Interviewer: How can a nanobody grip a site that mixes aromatic helix residues with charged side chains and polar loops? The target is 6-carboxy-5,6,7,8-tetrahydropterin synthase from Gammaproteobacteria.

Target sequence: MLDNNTFMIKVTIKHAFQAAVSLRNYDGPCAQLHGHTYKVSATFSAIKTTNDMVIDFYEAKKWIEETVKPLDYSHINTVKPFDRINPTSENICYWIYQTLQEKIPNSIAIQSVTLAENDTCHVTYEPDAKNQ

Starting nanobody: DVQLVESGGGLVHPGGSLRLSCAASGRTSNVNVMGWFRQAPGKDREFVAAIKIYFGTTYYADSVQGRFTISRDNDKNSVYLQMNSLKPEDTAVYYCAAARSLRRLQKPEDVDYWGRGTQVTVSS

Predicted starting complex, target first:
Amino acid sequence: MLDNNTFMIKVTIKHAFQAAVSLRNYDGPCAQLHGHTYKVSATFSAIKTTNDMVIDFYEAKKWIEETVKPLDYSHINTVKPFDRINPTSENICYWIYQTLQEKIPNSIAIQSVTLAENDTCHVTYEPDAKNQ
Amino acid sequence: DVQLVESGGGLVHPGGSLRLSCAASGRTSNVNVMGWFRQAPGKDREFVAAIKIYFGTTYYADSVQGRFTISRDNDKNSVYLQMNSLKPEDTAVYYCAAARSLRRLQKPEDVDYWGRGTQVTVSS
């Protein structure tokens, strides 16, 4: 039974960072050191139960900025855990999700994290909503 | 749901070693961190160690750093706690814990899933 003053809202915040990477155990051009302007898109959700703000855009932007700060202007292959884990966009995206999960309030859920390495290729991680 | 089952507890002399195991089953897709807490008689449950399942990063309480090692198996369904140089003050019930984030393993009330516990007794 839903309360008339209760509904889910979603907020999407975008942010970009610059980094260099090289793929390990790979025969293609991405095995050479190369750079990306990575674009991160994170979608947060919360249940709104008051007429006050429940997801602050300014705070959400700070969560994302702090999450990617170790990657920004870096050679990702030297940033833990990517000194041992292949820095594929899939692994970087999942790492961003897990690190972001450390920063959000308990009342906020992450619906998805998208990482684009260019204008045409992106990866999205969607956590299992049943555990939120 | 997630079920956590501990094993490997027992009685050991000071300076001895034990290895605890925890097997996770069920809907483990959002279990991103697993670890161990312990509770001595008359005391609150306290953090011991944690591991991020996918990336393998480990974290330890100061009181066990250098003596305990947390690890995971290759299929990432089980974690282990190798306990060396055991002291009487390590005597406690050891609980496996699982959560979506490391922050949720810093306080017992934030933990998403608990095991039933296994007794470790360090005694002469």

Designer: It must cover greasy surfaces while satisfying the polar groups around them. All structures and binding outcomes here are computed, not measured. Numbering is sequential along each chain, not by an antibody scheme. Edits are always in the binder, each variant building on the current lead, initially the starting nanobody.

Interviewer: Is Asn32 to Thr with Leu102 to Lys a predicted affinity gain?

Designer: No, a large predicted loss. Asn32 in CDR1 hydrogen-bonds to target Tyr94, and the Leu102 backbone in CDR3 to target Glu102. The variant has no reliable pose, leaving the cause unclear.

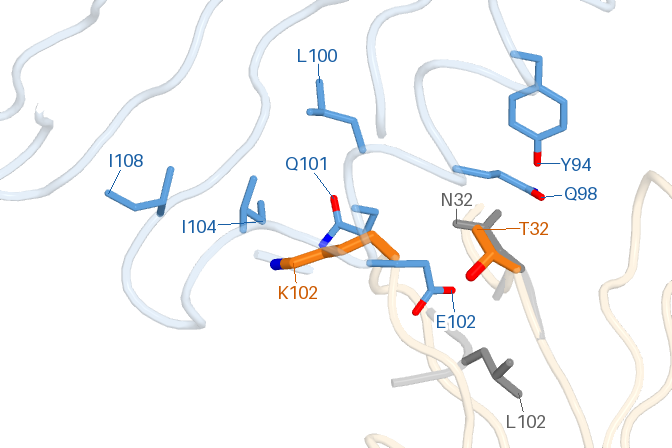
Leu102 to Lys and Asn32 to Thr near target Tyr94 and Glu102, with old side chains gray, new ones orange and target residues blue. In every panel, a dashed line is a polar contact in that particular model; some don't hold up in repeat predictions, and the text doesn't count them.

Interviewer: What do Tyr54 to Phe and Phe55 to Tyr, in CDR2, do to predicted affinity?

Designer: They reduce it sharply. Lacking a hydroxyl, Phe54 loses the hydrogen bond to target Asn91. Tyr55 bonds to the target's Trp95 backbone but stops packing against Tyr94, apparently a poor trade.

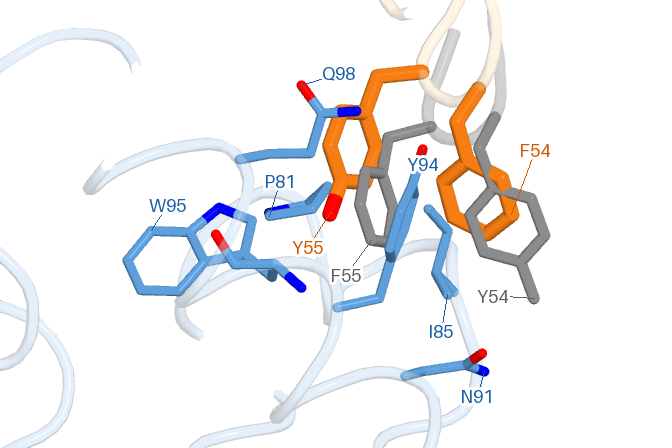
Phe55 to Tyr and Tyr54 to Phe beside target Asn91, Tyr94 and Trp95.

Interviewer: Are Tyr54 to Met and Asp110 to Thr expected to enhance or reduce affinity?

Designer: Expected to reduce it. Met54 still lies against target Tyr94 but also forfeits the Asn91 bond, which may matter. Binder position 110 only grazes target Asn106 either way.

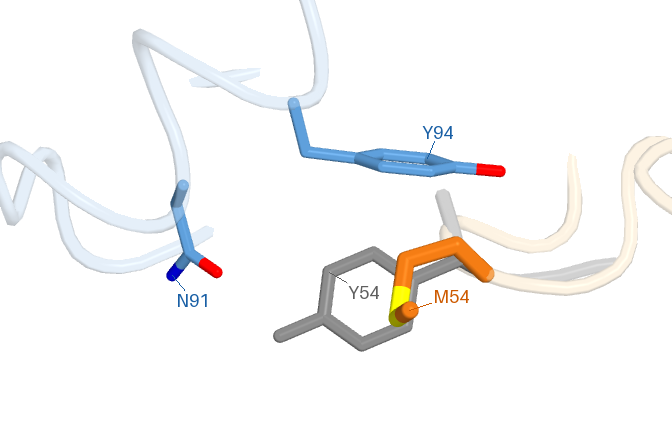
Tyr54 to Met beside target Asn91 and Tyr94.

Interviewer: True or false: Arg27 to Leu, Phe55 to Leu and Arg104 to Tyr would outperform the current lead.

Designer: False, predicted binding is far worse, with no credible pose. The edits remove Arg27's salt bridge to target Asp128 and the ring covering target Pro81, Ile85, Tyr94 and Trp95. Either could matter, while Arg104 had little contact.

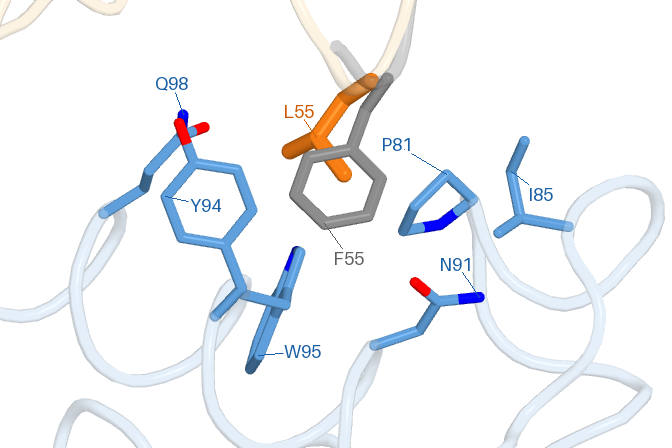
Phe55 to Leu amid target Pro81, Ile85, Tyr94 and Trp95.

Interviewer: Do Tyr54 to Met, Arg100 to Glu and Leu102 to Lys gain affinity?

Designer: No, predicted affinity falls steeply and the placement is uncertain. Besides surrendering the bond to target Asn91, the variant reverses the charge of Arg100, which rested against target Gln101. The effects cannot be separated.

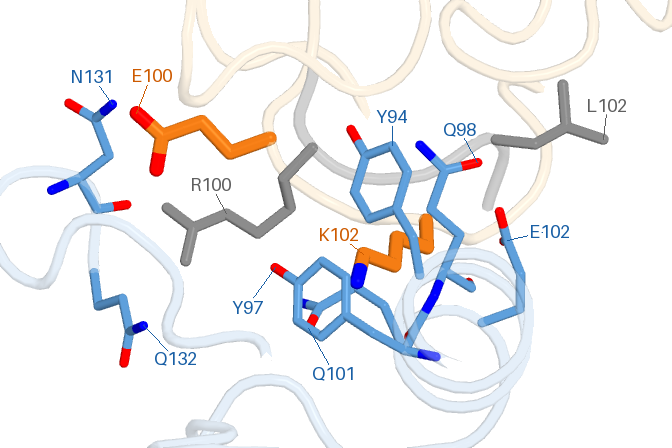
Leu102 to Lys and Arg100 to Glu near target Gln101 and Glu102.

Interviewer: How do Arg27 to Thr, Asn32 to Leu and Ser101 to Arg affect binding?

Designer: They weaken it in the prediction. The binder shifts, losing its bonds to target Asp128 and Tyr94, which Leu32's nonpolar side chain could not make anyway. Arg101 leaves target Gln101 and merely brushes the target's tail.

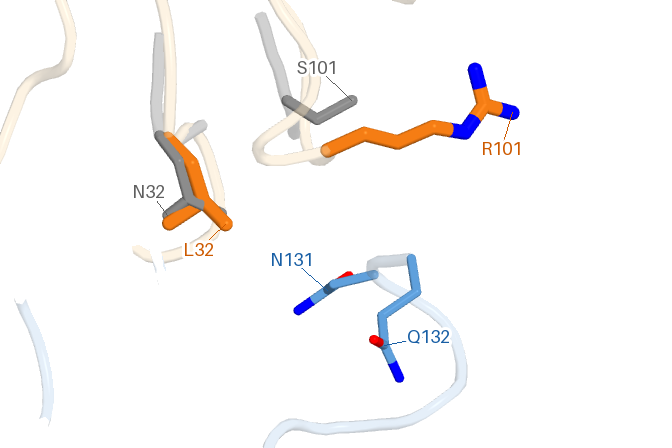
Ser101 to Arg and Asn32 to Leu near target Asn131 and Gln132.

Interviewer: Should Arg27 to Glu, Asn30 to Gln and Asn32 to Val enhance or reduce affinity?

Designer: A reduction is expected. The pose moves, Glu27 and Gln30 let go of target Asp128, and Val32 cannot hydrogen-bond to target Tyr94. An acid probably makes a poor neighbour for that aspartate.

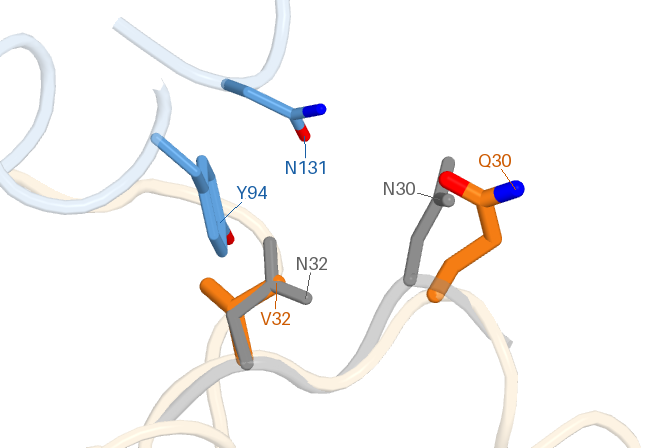
Asn30 to Gln and Asn32 to Val near target Tyr94 and Asn131.

Interviewer: True or false: Arg27 to Phe, Ser29 to Thr and Leu102 to Asp would bind better.

Designer: False, they are predicted to roughly tie, so the lead stays. CDR1 loses its bonds to target Asp128, but in a shifted pose Asp102 bonds to target Tyr97 and binder Lys52 pairs with target Glu102, perhaps compensating.

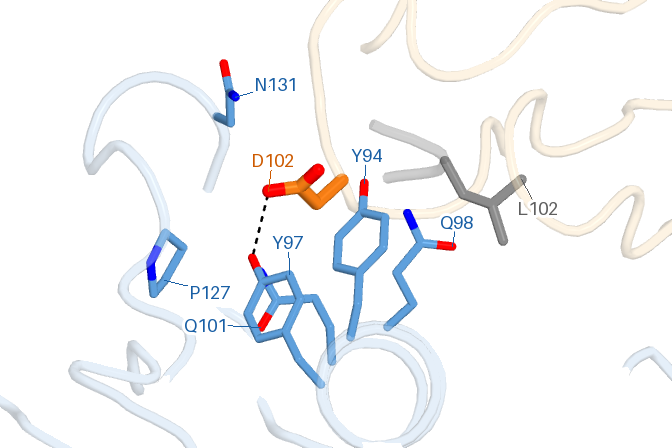
Leu102 to Asp near target Tyr97 and Asn131.

Interviewer: Is Asn32 to Asp with Arg103 to Lys an affinity gain?

Designer: Yes, predicted affinity improves, and this becomes the current lead. Asp32 keeps the bond to target Tyr94, and a carboxylate is a good acceptor for a tyrosine hydroxyl. Lys103 retains bonds to target Glu102 and Ile104 but drops Asn106. The contacts don't clearly explain the gain.

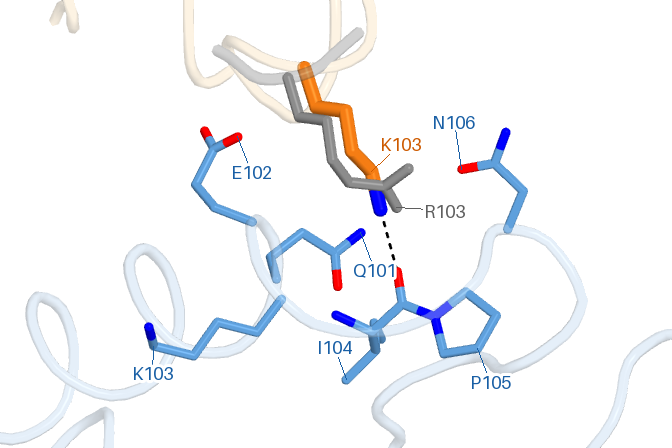
Arg103 to Lys beside target Glu102, Ile104 and Asn106.

Interviewer: What happens to affinity with Asn30 to Arg and Phe55 to Met?

Designer: The prediction hardly moves, and neither edit is kept. Arg30 adds a salt bridge to target Asp128, while hydrophobic Met55 preserves most of the ring's packing but loses target Gln98. A gain could be masking a loss.

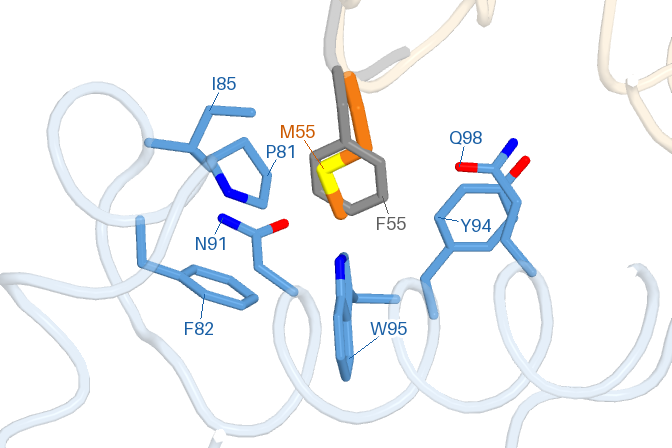
Phe55 to Met among target Pro81, Ile85, Tyr94 and Trp95.

Interviewer: Are Asn30 to Ser, Lys52 to Tyr and Asp110 to Asn expected to help or hurt?

Designer: Expected to help, and all three enter the current lead. Lys52 only skimmed target Gln98 and Glu102, whereas Tyr52 packs against the first and hydrogen-bonds to the second. Ser30 and Asn110 touch lightly, and binder Asp32 gains a bond to target Tyr97. Tyr52 is a plausible contributor, though never tried alone.

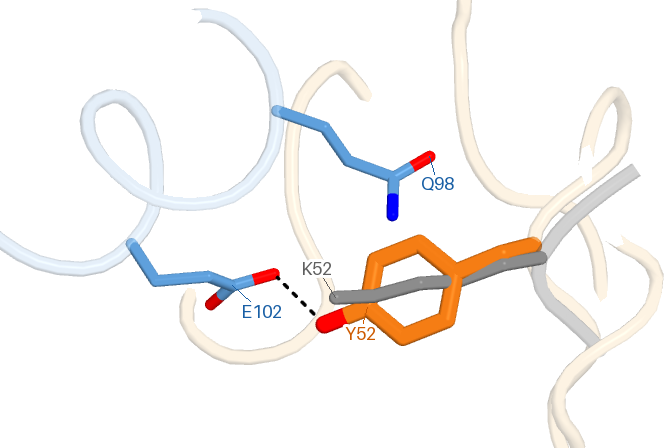
Lys52 to Tyr beside target Gln98 and Glu102.

Interviewer: True or false: Phe55 to Glu, Ser101 to Asn and Leu102 to His would beat the current lead.

Designer: False, they fall far behind in predicted binding, without a dependable pose. Burying a charge in the hydrophobic patch that Phe55 covers would be costly, though the CDR3 edits near target Glu102 may contribute.

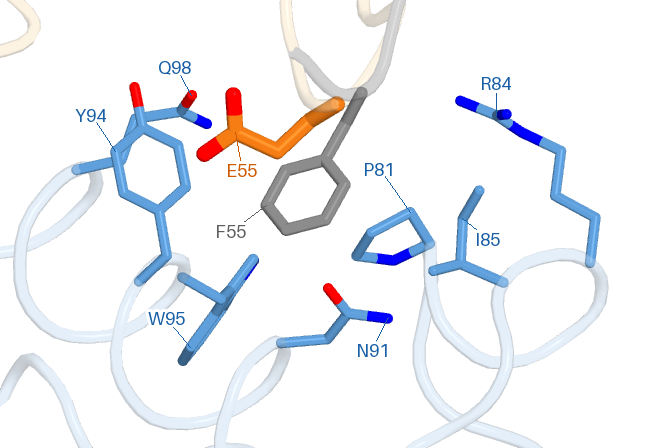
Phe55 to Glu near target Pro81, Ile85 and Trp95.

Interviewer: Do Ser29 to Asn, Phe55 to Gln and Ser101 to Arg improve affinity?

Designer: No, the predicted drop is large, and no convincing complex emerges. Polar Gln55 probably suits that patch poorly, and both serines had contacts to lose, Ser29 with target Asp128 and Ser101 with target Gln101 and Glu102.

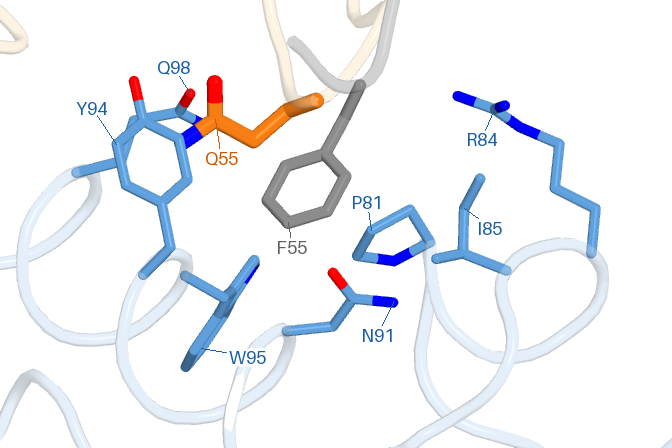
Phe55 to Gln near target Ile85, Tyr94 and Trp95.

Interviewer: What do Ser29 to Asp, Thr57 to Leu and Ser101 to Tyr do?

Designer: They greatly lower predicted affinity and leave the pose unresolved. Asp29 might repel target Asp128, and Tyr101 might crowd the helix where serine fitted. Thr57 had only slight contact with target Arg84.

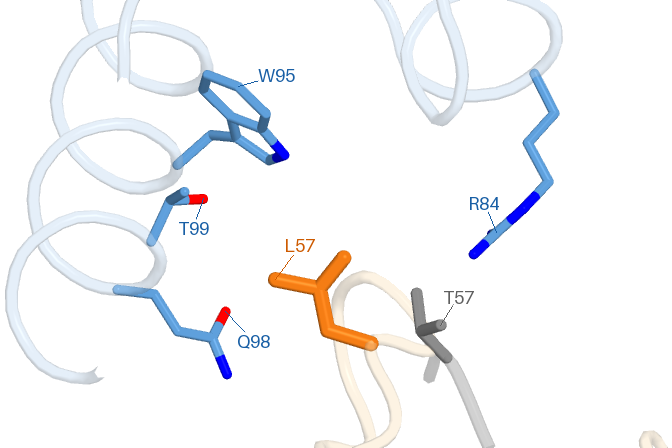
Thr57 to Leu, with target Arg84, Trp95 and Gln98.

Interviewer: Would Asp32 to Asn with Thr58 to Pro raise or lower affinity?

Designer: It is expected to lower it. Asn32 keeps the bonds to target Tyr94 and Tyr97, and binder position 58 makes no lasting contact, yet binder Arg27, Ser29 and Arg100 each lose a hydrogen bond. Either the missing charge or proline's rigidity could be responsible.

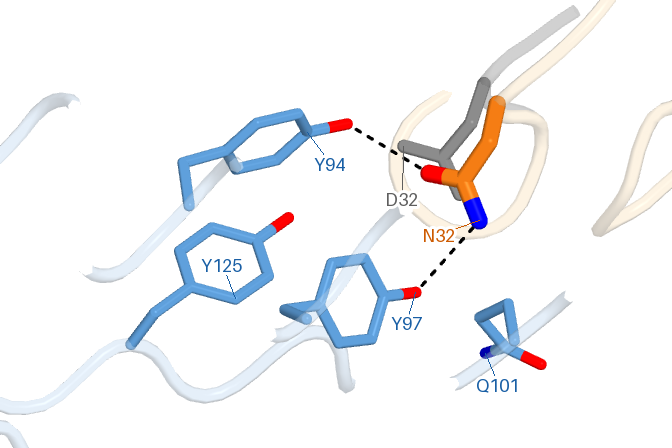
Asp32 to Asn beside target Tyr94 and Tyr97.

Interviewer: True or false: Thr57 to Pro, Ser101 to Lys and Lys103 to Tyr would outdo the current lead.

Designer: False, predicted binding is much poorer, with no trustworthy pose. Bulk at binder positions 101 and 103 may disturb CDR3's bonds to target Glu102 and Ile104, or proline may distort CDR2.

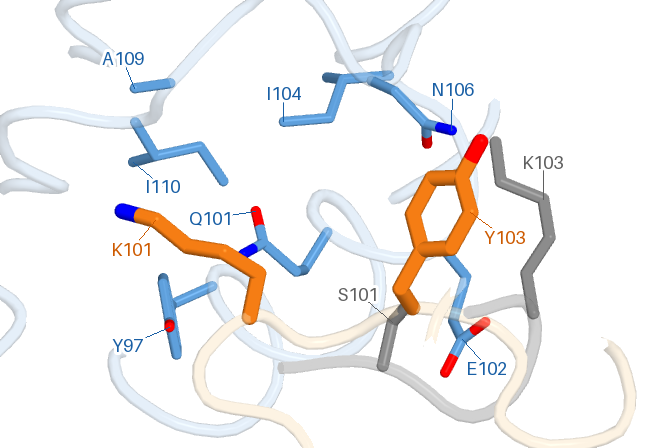
Lys103 to Tyr and Ser101 to Lys near target Gln101, Glu102 and Ile104.

Interviewer: Are Ser30 to Asn, Asp32 to Asn and Val33 to Ala a gain?

Designer: No, a large predicted loss. Asn30 adds bonds to target Tyr97 and Asp128, and Asn32 holds both tyrosines, but the pose shifts and binder Arg100 loses those same Tyr97 and Asp128 partners. Val33 had no steady target contact, so it may support the loops internally.

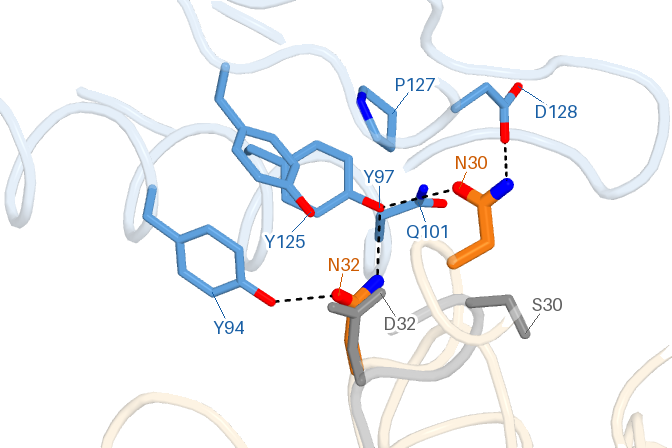
Asp32 to Asn and Ser30 to Asn near target Tyr94, Tyr97 and Asp128.

Interviewer: How do Ile53 to Leu, Tyr54 to Arg and Thr57 to Asp change affinity?

Designer: They raise it in the prediction, and all are kept. Arg54 preserves the bond to target Asn91 and the packing against Tyr94, while position 53 stays out of contact. Asp57 turns a glancing touch on target Arg84 into a salt bridge, the likeliest explanation, though not isolated.

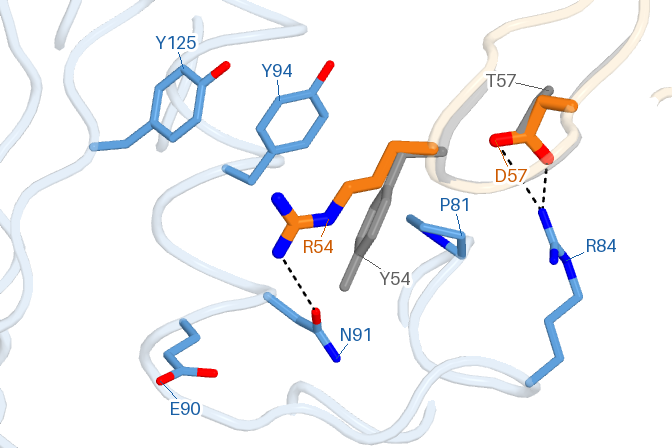
Tyr54 to Arg and Thr57 to Asp near target Arg84, Asn91 and Tyr94.

Interviewer: Which design is best overall?

Designer: That one, with a confidently modelled interface and far better predicted binding than the start.

Final nanobody: DVQLVESGGGLVHPGGSLRLSCAASGRTSSVDVMGWFRQAPGKDREFVAAIYLRFGDTYYADSVQGRFTISRDNDKNSVYLQMNSLKPEDTAVYYCAAARSLKRLQKPENVDYWGRGTQVTVSS

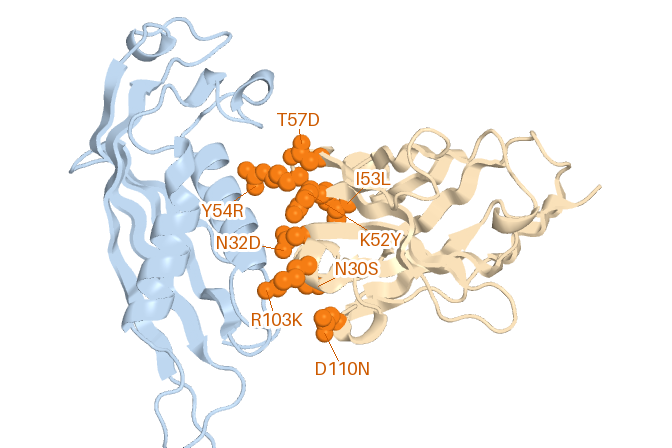
The final complex, target pale blue and binder pale orange, with side chains changed from the start as orange spheres.

Interviewer: So what does this target want from a binder?

Designer: The predictions favor a large hydrophobic side chain at binder position 55, Phe or possibly Met, over target Pro81, Ile85, Tyr94 and Trp95. Around it they favor a long hydrogen-bonding side chain at 54 for target Asn91, Asp57 for target Arg84, and Tyr52 for target Gln98 and Glu102. In CDR1, Asp32 suits target Tyr94 and Tyr97, while Arg27 and Ser29 hold target Asp128. In CDR3, Arg100 reaches target Tyr97, Ser101 stays small, and Leu102 and Lys103 use their backbones to bond with target Glu102.

They disfavor polar residues at binder position 55, nonpolar ones at 32 or 54, bulk at 101 and acids facing target Asp128. Since every variant combined edits, these preferences remain inferences.